The target is a nuclear transport factor 2 family protein from Actinomycetes.

Target sequence: MDDLQRLVIEQACRQLMARYCLHLDHLELDEFAGLWAPDGVYKPAASPERIVGRPAILEWAHAYPKNRFGRHLSANEVVDVVDAEHATGSSYAVVFREPDPRPGILSSRVTPRSVAEYRDEFRLTEGGWRFASRVYRINFLEAGEPNRPAPSF
Starting binder, a minibinder and the first current lead: MTEEERERVLDIAIIIAIMRGLSREEAEEMVRKLYEKYGTASDDLPEFRQIIFDQLFKAIREWHERRGTTPLPMH

In silico complex, binder last:
Amino acid sequence: MDDLQRLVIEQACRQLMARYCLHLDHLELDEFAGLWAPDGVYKPAASPERIVGRPAILEWAHAYPKNRFGRHLSANEVVDVVDAEHATGSSYAVVFREPDPRPGILSSRVTPRSVAEYRDEFRLTEGGWRFASRVYRINFLEAGEPNRPAPSF
Amino acid sequence: MTEEERERVLDIAIIIAIMRGLSREEAEEMVRKLYEKYGTASDDLPEFRQIIFDQLFKAIREWHERRGTTPLPMH
Repeated sequence: MDDLQRLVIEQACRQLMARYCLHLDHLELDEFAGLWAPDGVYKPAASPERIVGRPAILEWAHAYPKNRFGRHLSANEVVDVVDAEHATGSSYAVVFREPDPRPGILSSRVTPRSVAEYRDEFRLTEGGWRFASRVYRINFLEAGEPNRPAPSF
Repeated sequence: MTEEERERVLDIAIIIAIMRGLSREEAEEMVRKLYEKYGTASDDLPEFRQIIFDQLFKAIREWHERRGTTPLPMH
């Protein structure tokens, strides 16, 4: 694989990581679920259960609280190209959240609610590059939120 | 709403309860009770999911309050 091919794959995968944040934050749930392969996996590391396939991921996304205002800021993205059809990745997200948003009122919550870490597998599909798997772990949580032991990946 | 759509909502509700600290048995029982109480309230998928998930989060919160614990957020 030449350097240009590798760079194109890396950029395609970074777009998925960024679009995850944007689509979830803006409640574009069909677009969010579409970031996975048809048989793709989404898994919170704290759960023994995996969410498998776009319909299930879309249903999980519908359970995401709609009365909250949040921003996921993706950071420290690393994509390792395995071959022309497979890549892996890792990243952080710094998350801000206003639990009681009011129309026309700026939130004063400028301290991160959480920091999360992602471990990703990407696969080339007929429709382009997609998540084959995304696993996330919450590593930091704002004081006054529940503390839990950090799960392993 | 199709049967597959209904089952998917209930399956995701079970997964969410497990993520929030319940055992699989506890999550299945909680969701079964929610379905018995609310499952015929609507045959419209968006309304059905809203009812089930709203009641699920209330039930999970109450479950934790009785135990003196708090749930991990969804993300």

Every structure and every binding outcome described here is computed, read from predicted interfaces and not from any measurement.

Within the binder, the I12V/R24S change is predicted to decrease its affinity for the target sharply. In the current lead, Ile12 on the binder's first helix lies against the target's Ala56, Glu59 and Trp60, while Arg24 on the second helix forms a salt bridge with the target's Glu49. Valine is a smaller hydrophobic residue than isoleucine, and serine carries no charge to pair with Glu49. The likely cost is lost contact area, a lost ion pair, or both; the variant cannot say which mutation matters more. The model does not settle on a pose, so there are no new contacts to read. The starting design remains the lead.

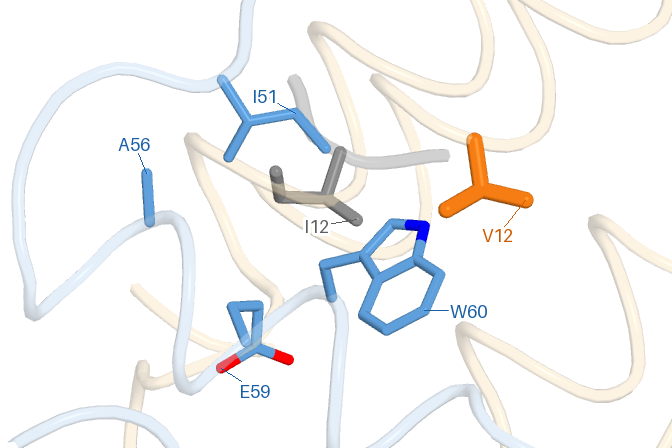
Close-up of I12V laid onto the earlier design's pose, with the old side chain gray, the new one orange and the target's Ile51, Ala56, Glu59 and Trp60 blue. The close-ups each come from a single predicted structure, whose polar contacts are dashed; the text goes by what most predictions agree on, which may be fewer bonds.

Entry for the R8G/G21A variant of this binder. Predicted verdict: badly impaired binder. Arg8, on the first helix, rests against the target's Pro55, Ala56 and Glu59. Gly21, in the loop after that helix, only grazes the target's Arg148. Glycine at position 8 has no side chain with which to cover the target's helix, which may explain much of the loss, but G21A is present too and its share is unknown. Again the binder is not placed with confidence, and the lead does not change.

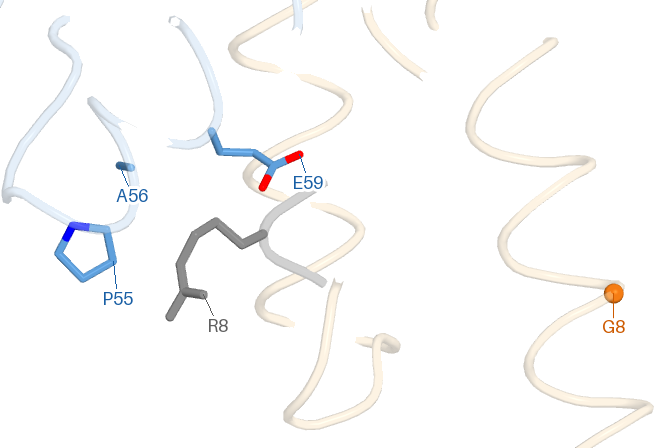
Close-up of R8G laid onto the earlier design's pose, with the target's Pro55, Ala56 and Glu59.

The entry for F53L lists its predicted effect on binding as strongly unfavorable. Phe53 sits on the binder's third helix, against the target's Glu59, His62 and Ala63. Leucine is still hydrophobic but lacks the aromatic ring, so the flat face that phenylalanine offers to this stretch of helix is probably what is missed. No trustworthy pose emerges to show what leucine does instead. Phe53 stays.

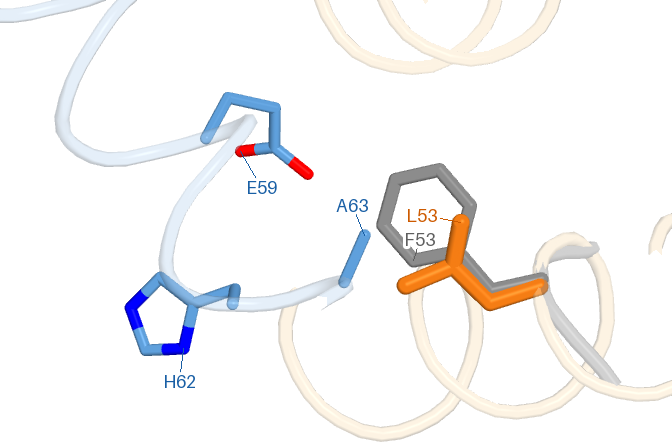
Close-up of F53L laid onto the earlier design's pose, with the target's Glu59, His62 and Ala63.

With R24M, the binder is expected to bind much less tightly. This mutation tests position 24 alone. Arg24 pairs its positive charge with the negative charge of the target's Glu49, in a loop. Methionine is long and flexible but neutral, so the loss of the salt bridge is the simplest inference. The predicted complex is too uncertain to reveal any replacement contact, and Arg24 is kept.

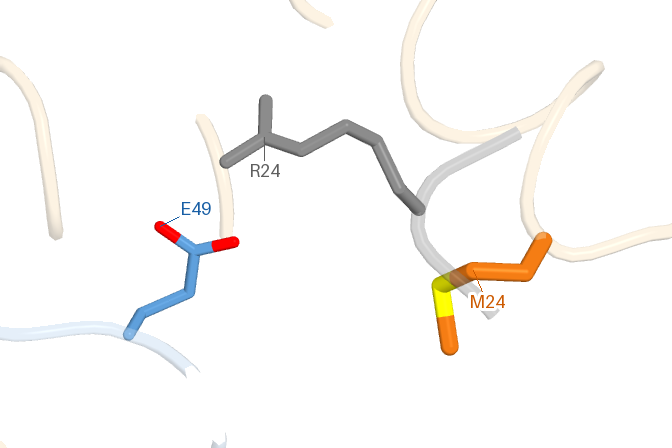
Close-up of R24M laid onto the earlier design's pose, with the target's Glu49.

After F57H, the binder is predicted to show a gain in affinity over the current lead. Phe57 lies further along the third helix than Phe53 and makes only marginal contact with the target's Ala63. The histidine side chain instead hydrogen-bonds to the backbone of Ala63. A polar ring probably suits this spot because it can satisfy a backbone group that phenylalanine cannot. Elsewhere, the backbone of Met74 gains a hydrogen bond to the target's Arg68 and His75 reaches Val95, while Ile18 loses its contact with Pro48. F57H is carried forward, and the design containing it becomes the current lead.

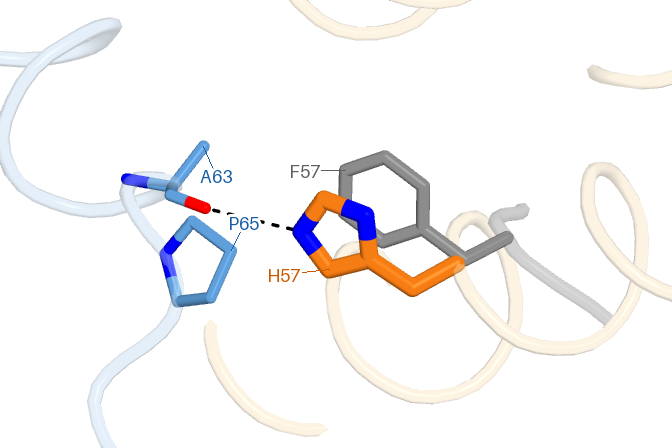
Close-up of F57H, with the target's Ala63 and Pro65.

With M19V/H75Y in place, the binder is predicted to underperform the current lead by a wide margin. Met19, near the end of the first helix, touches the target's Pro44 and Trp60. His75, the binder's last residue, is more deeply engaged: its side chain hydrogen-bonds to Tyr118 and lies among Val95, Ala116, Tyr118, Tyr136 and Ile138, and its backbone hydrogen-bonds to Tyr64 and His72. In the variant the binder shifts, and neither new residue keeps a stable contact with the target. Val9, Ile18 and Phe53 also lose contacts. Tyrosine is bulkier than histidine and may fit poorly among these residues, but valine is also shorter than methionine, so the blame cannot be divided. Neither mutation is kept.

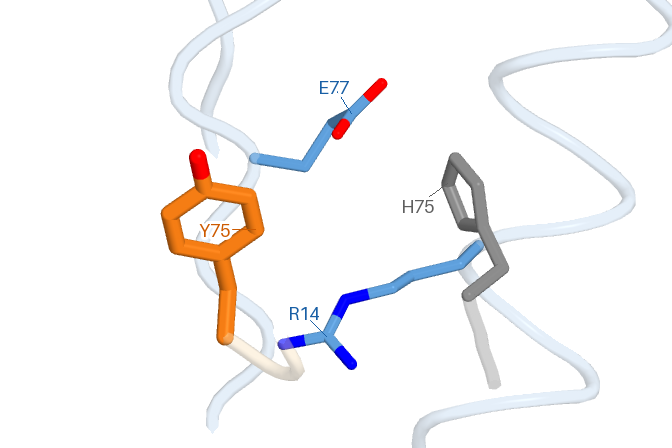
Close-up of H75Y, with the old binder laid onto the new pose and the target's Arg14 and Glu77 drawn.

Within the binder, the H57L change is predicted to decrease its affinity for the target greatly. It replaces the histidine now in the lead. Leucine cannot form the side-chain hydrogen bond to the backbone of Ala63 and is left with a glancing contact. That loss is a plausible cause, since the position seems to reward polarity. Val9 and Phe53 also lose their contacts with Glu59, and Thr70 its contact with Glu145, although the backbone of His75 gains a hydrogen bond to Tyr136. His57 stays.

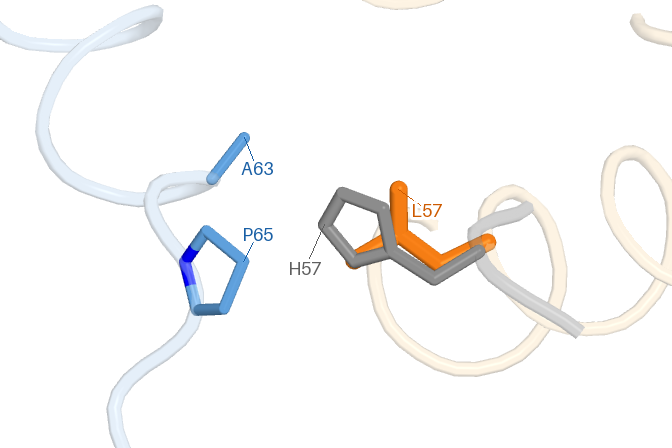
Close-up of H57L, with the target's Ala63 and Pro65.

Entry for the F53K variant of this binder. Predicted verdict: severely impaired binder. Lysine could in principle pair with the target's Glu59, one of the residues that Phe53 covers along with His62 and Ala63. The prediction suggests that opposite charge alone does not make up for the missing aromatic ring. The pose is unreliable, so whether lysine ever meets Glu59 is unknown. Phenylalanine remains at 53.

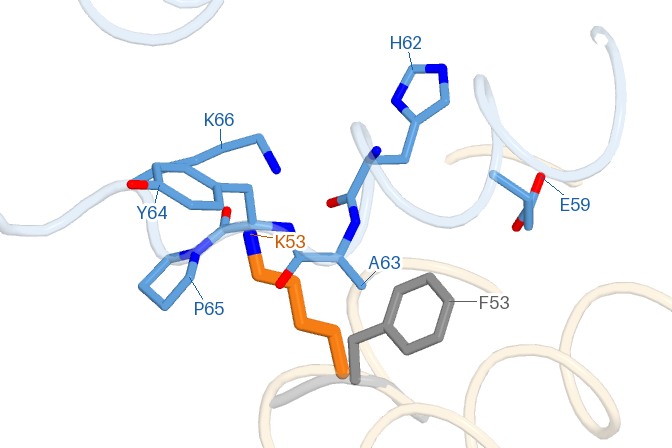
Close-up of F53K laid onto the earlier design's pose, with the target's Glu59, His62, Ala63, Tyr64, Pro65 and Lys66.

The entry for G21L/T69M lists its predicted effect on binding as strongly unfavorable. Both residues are in loops. Gly21 lies at the edge of the interface near the target's Arg148, and Thr69 has no stable target contact. With so little contact to lose, the interface does not explain the size of the drop. Bulk replacing glycine could disturb the loop, but that is only a possibility, and T69M may contribute. No dependable complex is predicted, and the lead is unchanged.

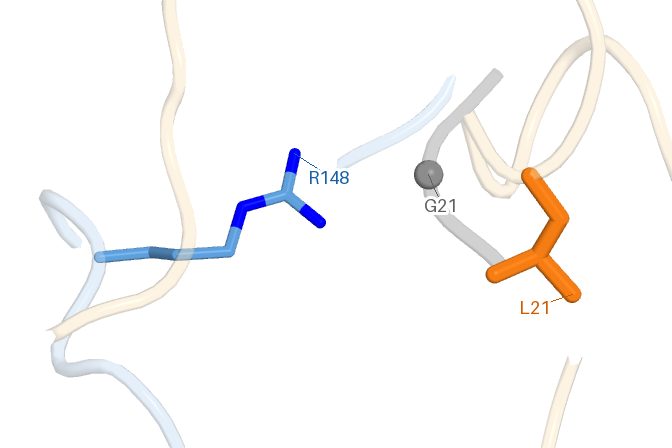
Close-up of G21L laid onto the earlier design's pose, with the target's Arg148.

With F53W, the binder is expected to bind less tightly, though this is a plain loss and not a collapse. Tryptophan keeps an aromatic surface at position 53 and still touches the target's Glu59 and Ala63, but the contact with His62 is gone. Met74's backbone loses its hydrogen bond to Arg68, and His75 its contact with Val95. The larger ring system is probably a poorer fit here than phenylalanine's single ring. Phe53 is retained.

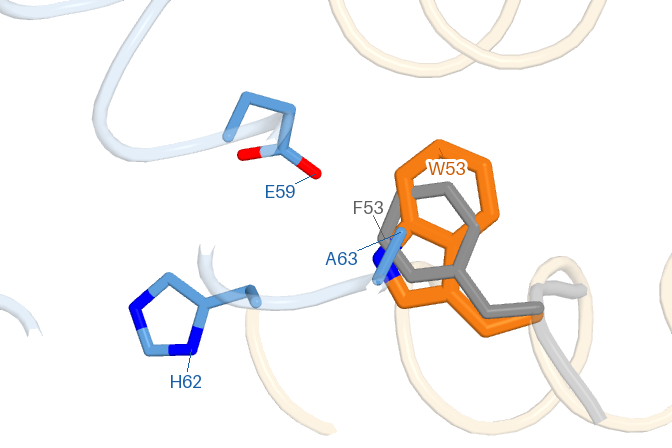
Close-up of F53W, with the target's Glu59, His62 and Ala63.

After I18W, the binder is predicted to show a large loss in affinity relative to the current lead. Ile18, on the first helix, rests on the target's Glu49. Tryptophan is far larger, and crowding against this loop is a reasonable guess at the cause. The model gives no firm placement that would confirm it. Ile18 stays.

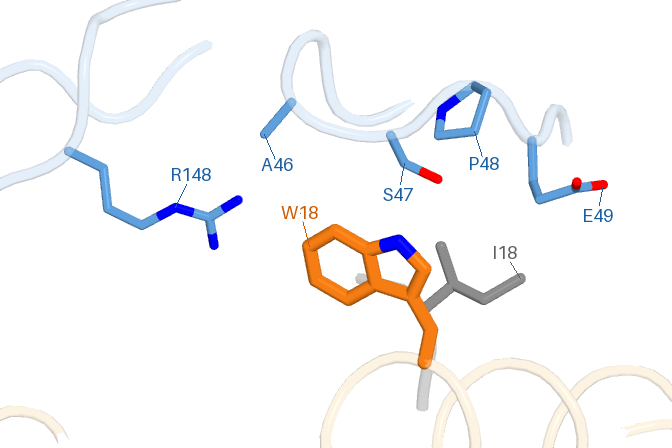
Close-up of I18W laid onto the earlier design's pose, with the target's Ala46, Ser47, Pro48, Glu49 and Arg148.

With R49Y in place, the binder is predicted to underperform the current lead by a wide margin. Arg49, on the third helix, forms a salt bridge with the target's Glu59 and lies against His62. Tyrosine could still offer a surface to His62 but has no positive charge for Glu59, so the lost ion pair is the likely problem. The new contacts cannot be read with any confidence. Arg49 is kept.

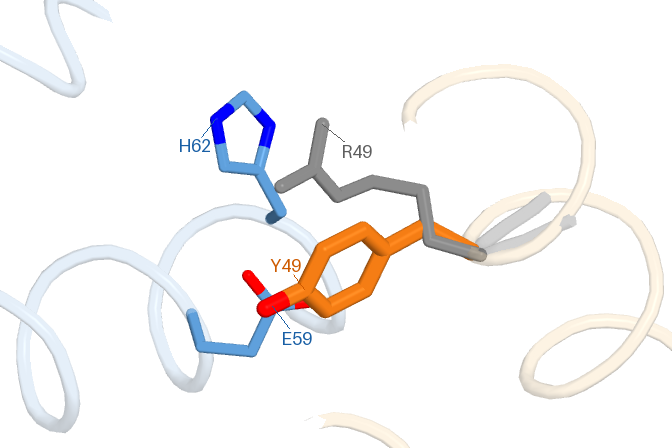
Close-up of R49Y laid onto the earlier design's pose, with the target's Glu59 and His62.

Within the binder, the F53Y change is predicted to increase its affinity for the target. Tyrosine keeps the phenylalanine ring and its contacts with Glu59, His62 and Ala63, and adds a hydrogen bond to Glu59. That added polar group, on a ring of the same size, is the probable source of the gain. It comes despite small losses elsewhere: Arg8 leaves Ala56, His75 leaves Val95, and Met74's backbone gives up its hydrogen bond to Arg68. F53Y joins F57H in the new current lead.

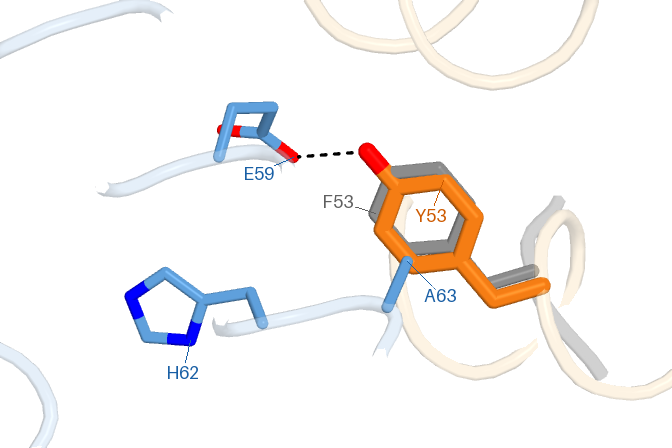
Close-up of F53Y, with the target's Glu59, His62 and Ala63.

Entry for the Y53N variant of this binder. Predicted verdict: impaired binder, by a plain margin. Asparagine is polar but small and not aromatic. Its side chain hydrogen-bonds to the backbone of His62 and it still touches Ala63, but the contacts with Glu59 are lost. Arg8 regains Ala56 and Met19 reaches Trp60, while Met74 loses Ala63 and Arg20 comes near the like charge of the target's Arg68. A hydrogen bond without the ring seems not to be enough. Tyr53 stays.

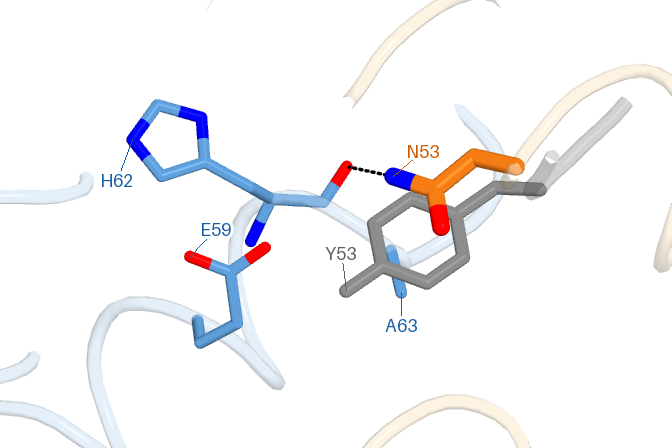
Close-up of Y53N, with the target's Glu59, His62 and Ala63.

The entry for M74F lists its predicted effect on binding as unfavorable. Met74, in the binder's C-terminal tail, lies against the target's Trp60, Ala63 and Tyr64. Phenylalanine keeps all of these, adds Pro65, and its backbone hydrogen-bonds to Arg97. On contacts alone it looks at least as good, so they do not explain the result. Methionine remains at 74.

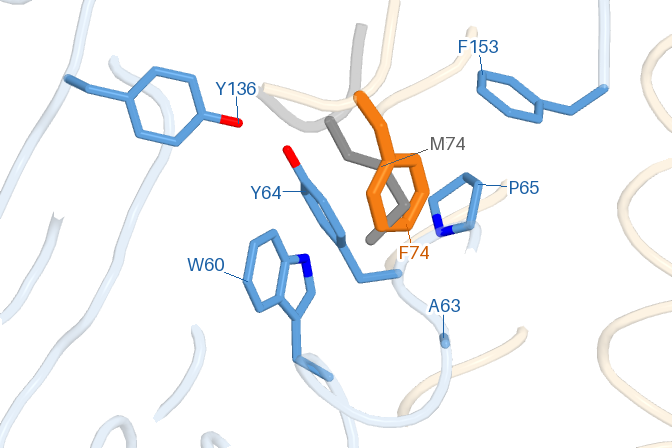
Close-up of M74F, with the target's Trp60, Ala63, Tyr64, Pro65, Tyr136 and Phe153.

With Y53E, the binder is expected to bind far less tightly. Tyr53 hydrogen-bonds to the target's Glu59 and covers His62 and Ala63. Glutamate removes the ring and sets a negative charge near that of Glu59, so repulsion probably adds to the lost aromatic contact. The prediction yields no secure pose. Tyr53 is kept.

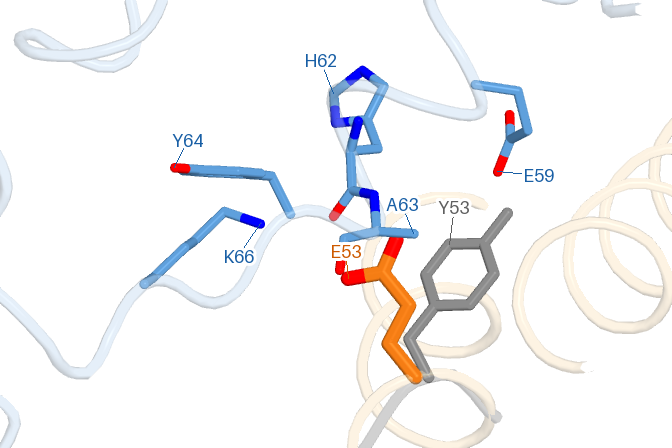
Close-up of Y53E laid onto the earlier design's pose, with the target's Glu59, His62, Ala63, Tyr64 and Lys66.

After V9K/I18M, the binder is predicted to show a large loss in affinity relative to the current lead. Val9, on the first helix, touches Glu59; lysine keeps that contact and adds a salt bridge. Ile18 touches Pro48 and Glu49; methionine keeps only Pro48. Arg8, Met19 and Arg49 all pick up contacts as well. The lost contact at Glu49 seems too small to account for such a drop, so the cause stays open, and the two mutations cannot be separated. Neither is adopted.

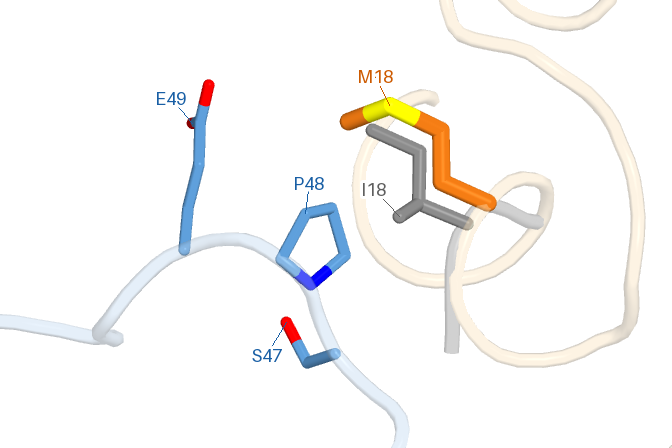
Close-up of I18M, with the target's Ser47, Pro48 and Glu49.

With M19Q/H75D in place, the binder is predicted to outperform the current lead. Met19 touches Pro44 and Ser47; glutamine keeps Pro44 and hydrogen-bonds to Trp60 and Tyr136. His75 hydrogen-bonds to His72 and Tyr118. Aspartate gives up His72 but hydrogen-bonds to Tyr20 and Tyr118, still touches Tyr118 and Tyr136, and its backbone hydrogen-bonds to Tyr64 and Arg97. Leu72 loses Arg148. Small or flexible polar side chains probably suit this tyrosine-rich pocket, though the gain belongs to the pair. Both mutations are carried forward.

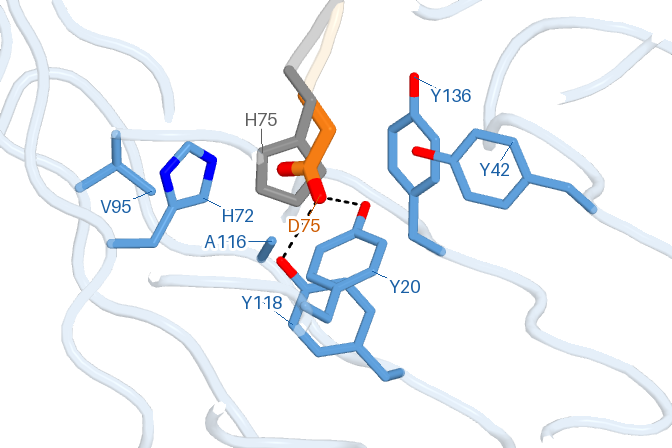
Close-up of H75D, with the target's Tyr20, Tyr42, His72, Val95, Ala116, Tyr118 and Tyr136.

This last variant is the overall best. It carries F57H, F53Y, M19Q and H75D, and is predicted to bind far better than the starting design.

Final binder: MTEEERERVLDIAIIIAIQRGLSREEAEEMVRKLYEKYGTASDDLPEFRQIIYDQLHKAIREWHERRGTTPLPMD

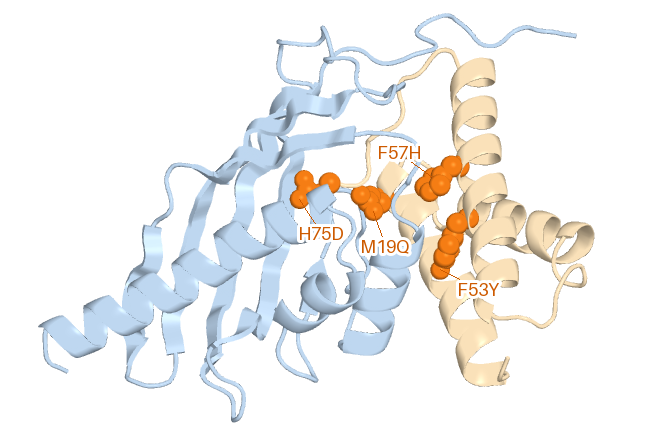
The whole final complex, with the target pale blue, the binder pale orange and the side chains that differ from the start shown as orange spheres.

What the predictions favor for this target is a binder that matches the character of each patch. On the target's helix around Glu59, His62 and Ala63, position 53 wants a single aromatic ring, best with tyrosine's polar group. Leucine, lysine, tryptophan, asparagine and glutamate all fare worse than the lead of their moment. Nearby, position 57 favors histidine, which can hydrogen-bond to the backbone of Ala63, over phenylalanine or leucine.

The target's acidic residues call for positive charge: Arg49 for Glu59 and Arg24 for Glu49. Neutral replacements tested alone at either position are predicted to be costly. Added charge is no guarantee, however, since V9K gains a salt bridge in a variant that fares much worse.

Along the first helix, Ile18 is best left alone: tryptophan fails there by itself, and methionine fails alongside V9K. Keeping Ile12 and Arg8 is prudent, but each was changed only together with another residue, as were Gly21 and Thr69. In the tail, Met74 is preferred to phenylalanine for reasons the contacts do not show. At the tyrosine-rich pocket, aspartate at 75 with glutamine at 19 is favored, while tyrosine at 75 with valine at 19 is not; how much each residue contributes is unresolved.

The things to avoid are oversized side chains in fitted spots, negative charge facing Glu59, and the loss of an arginine that pairs with a glutamate. A longer list of contacts is not, by itself, a sign of a better binder.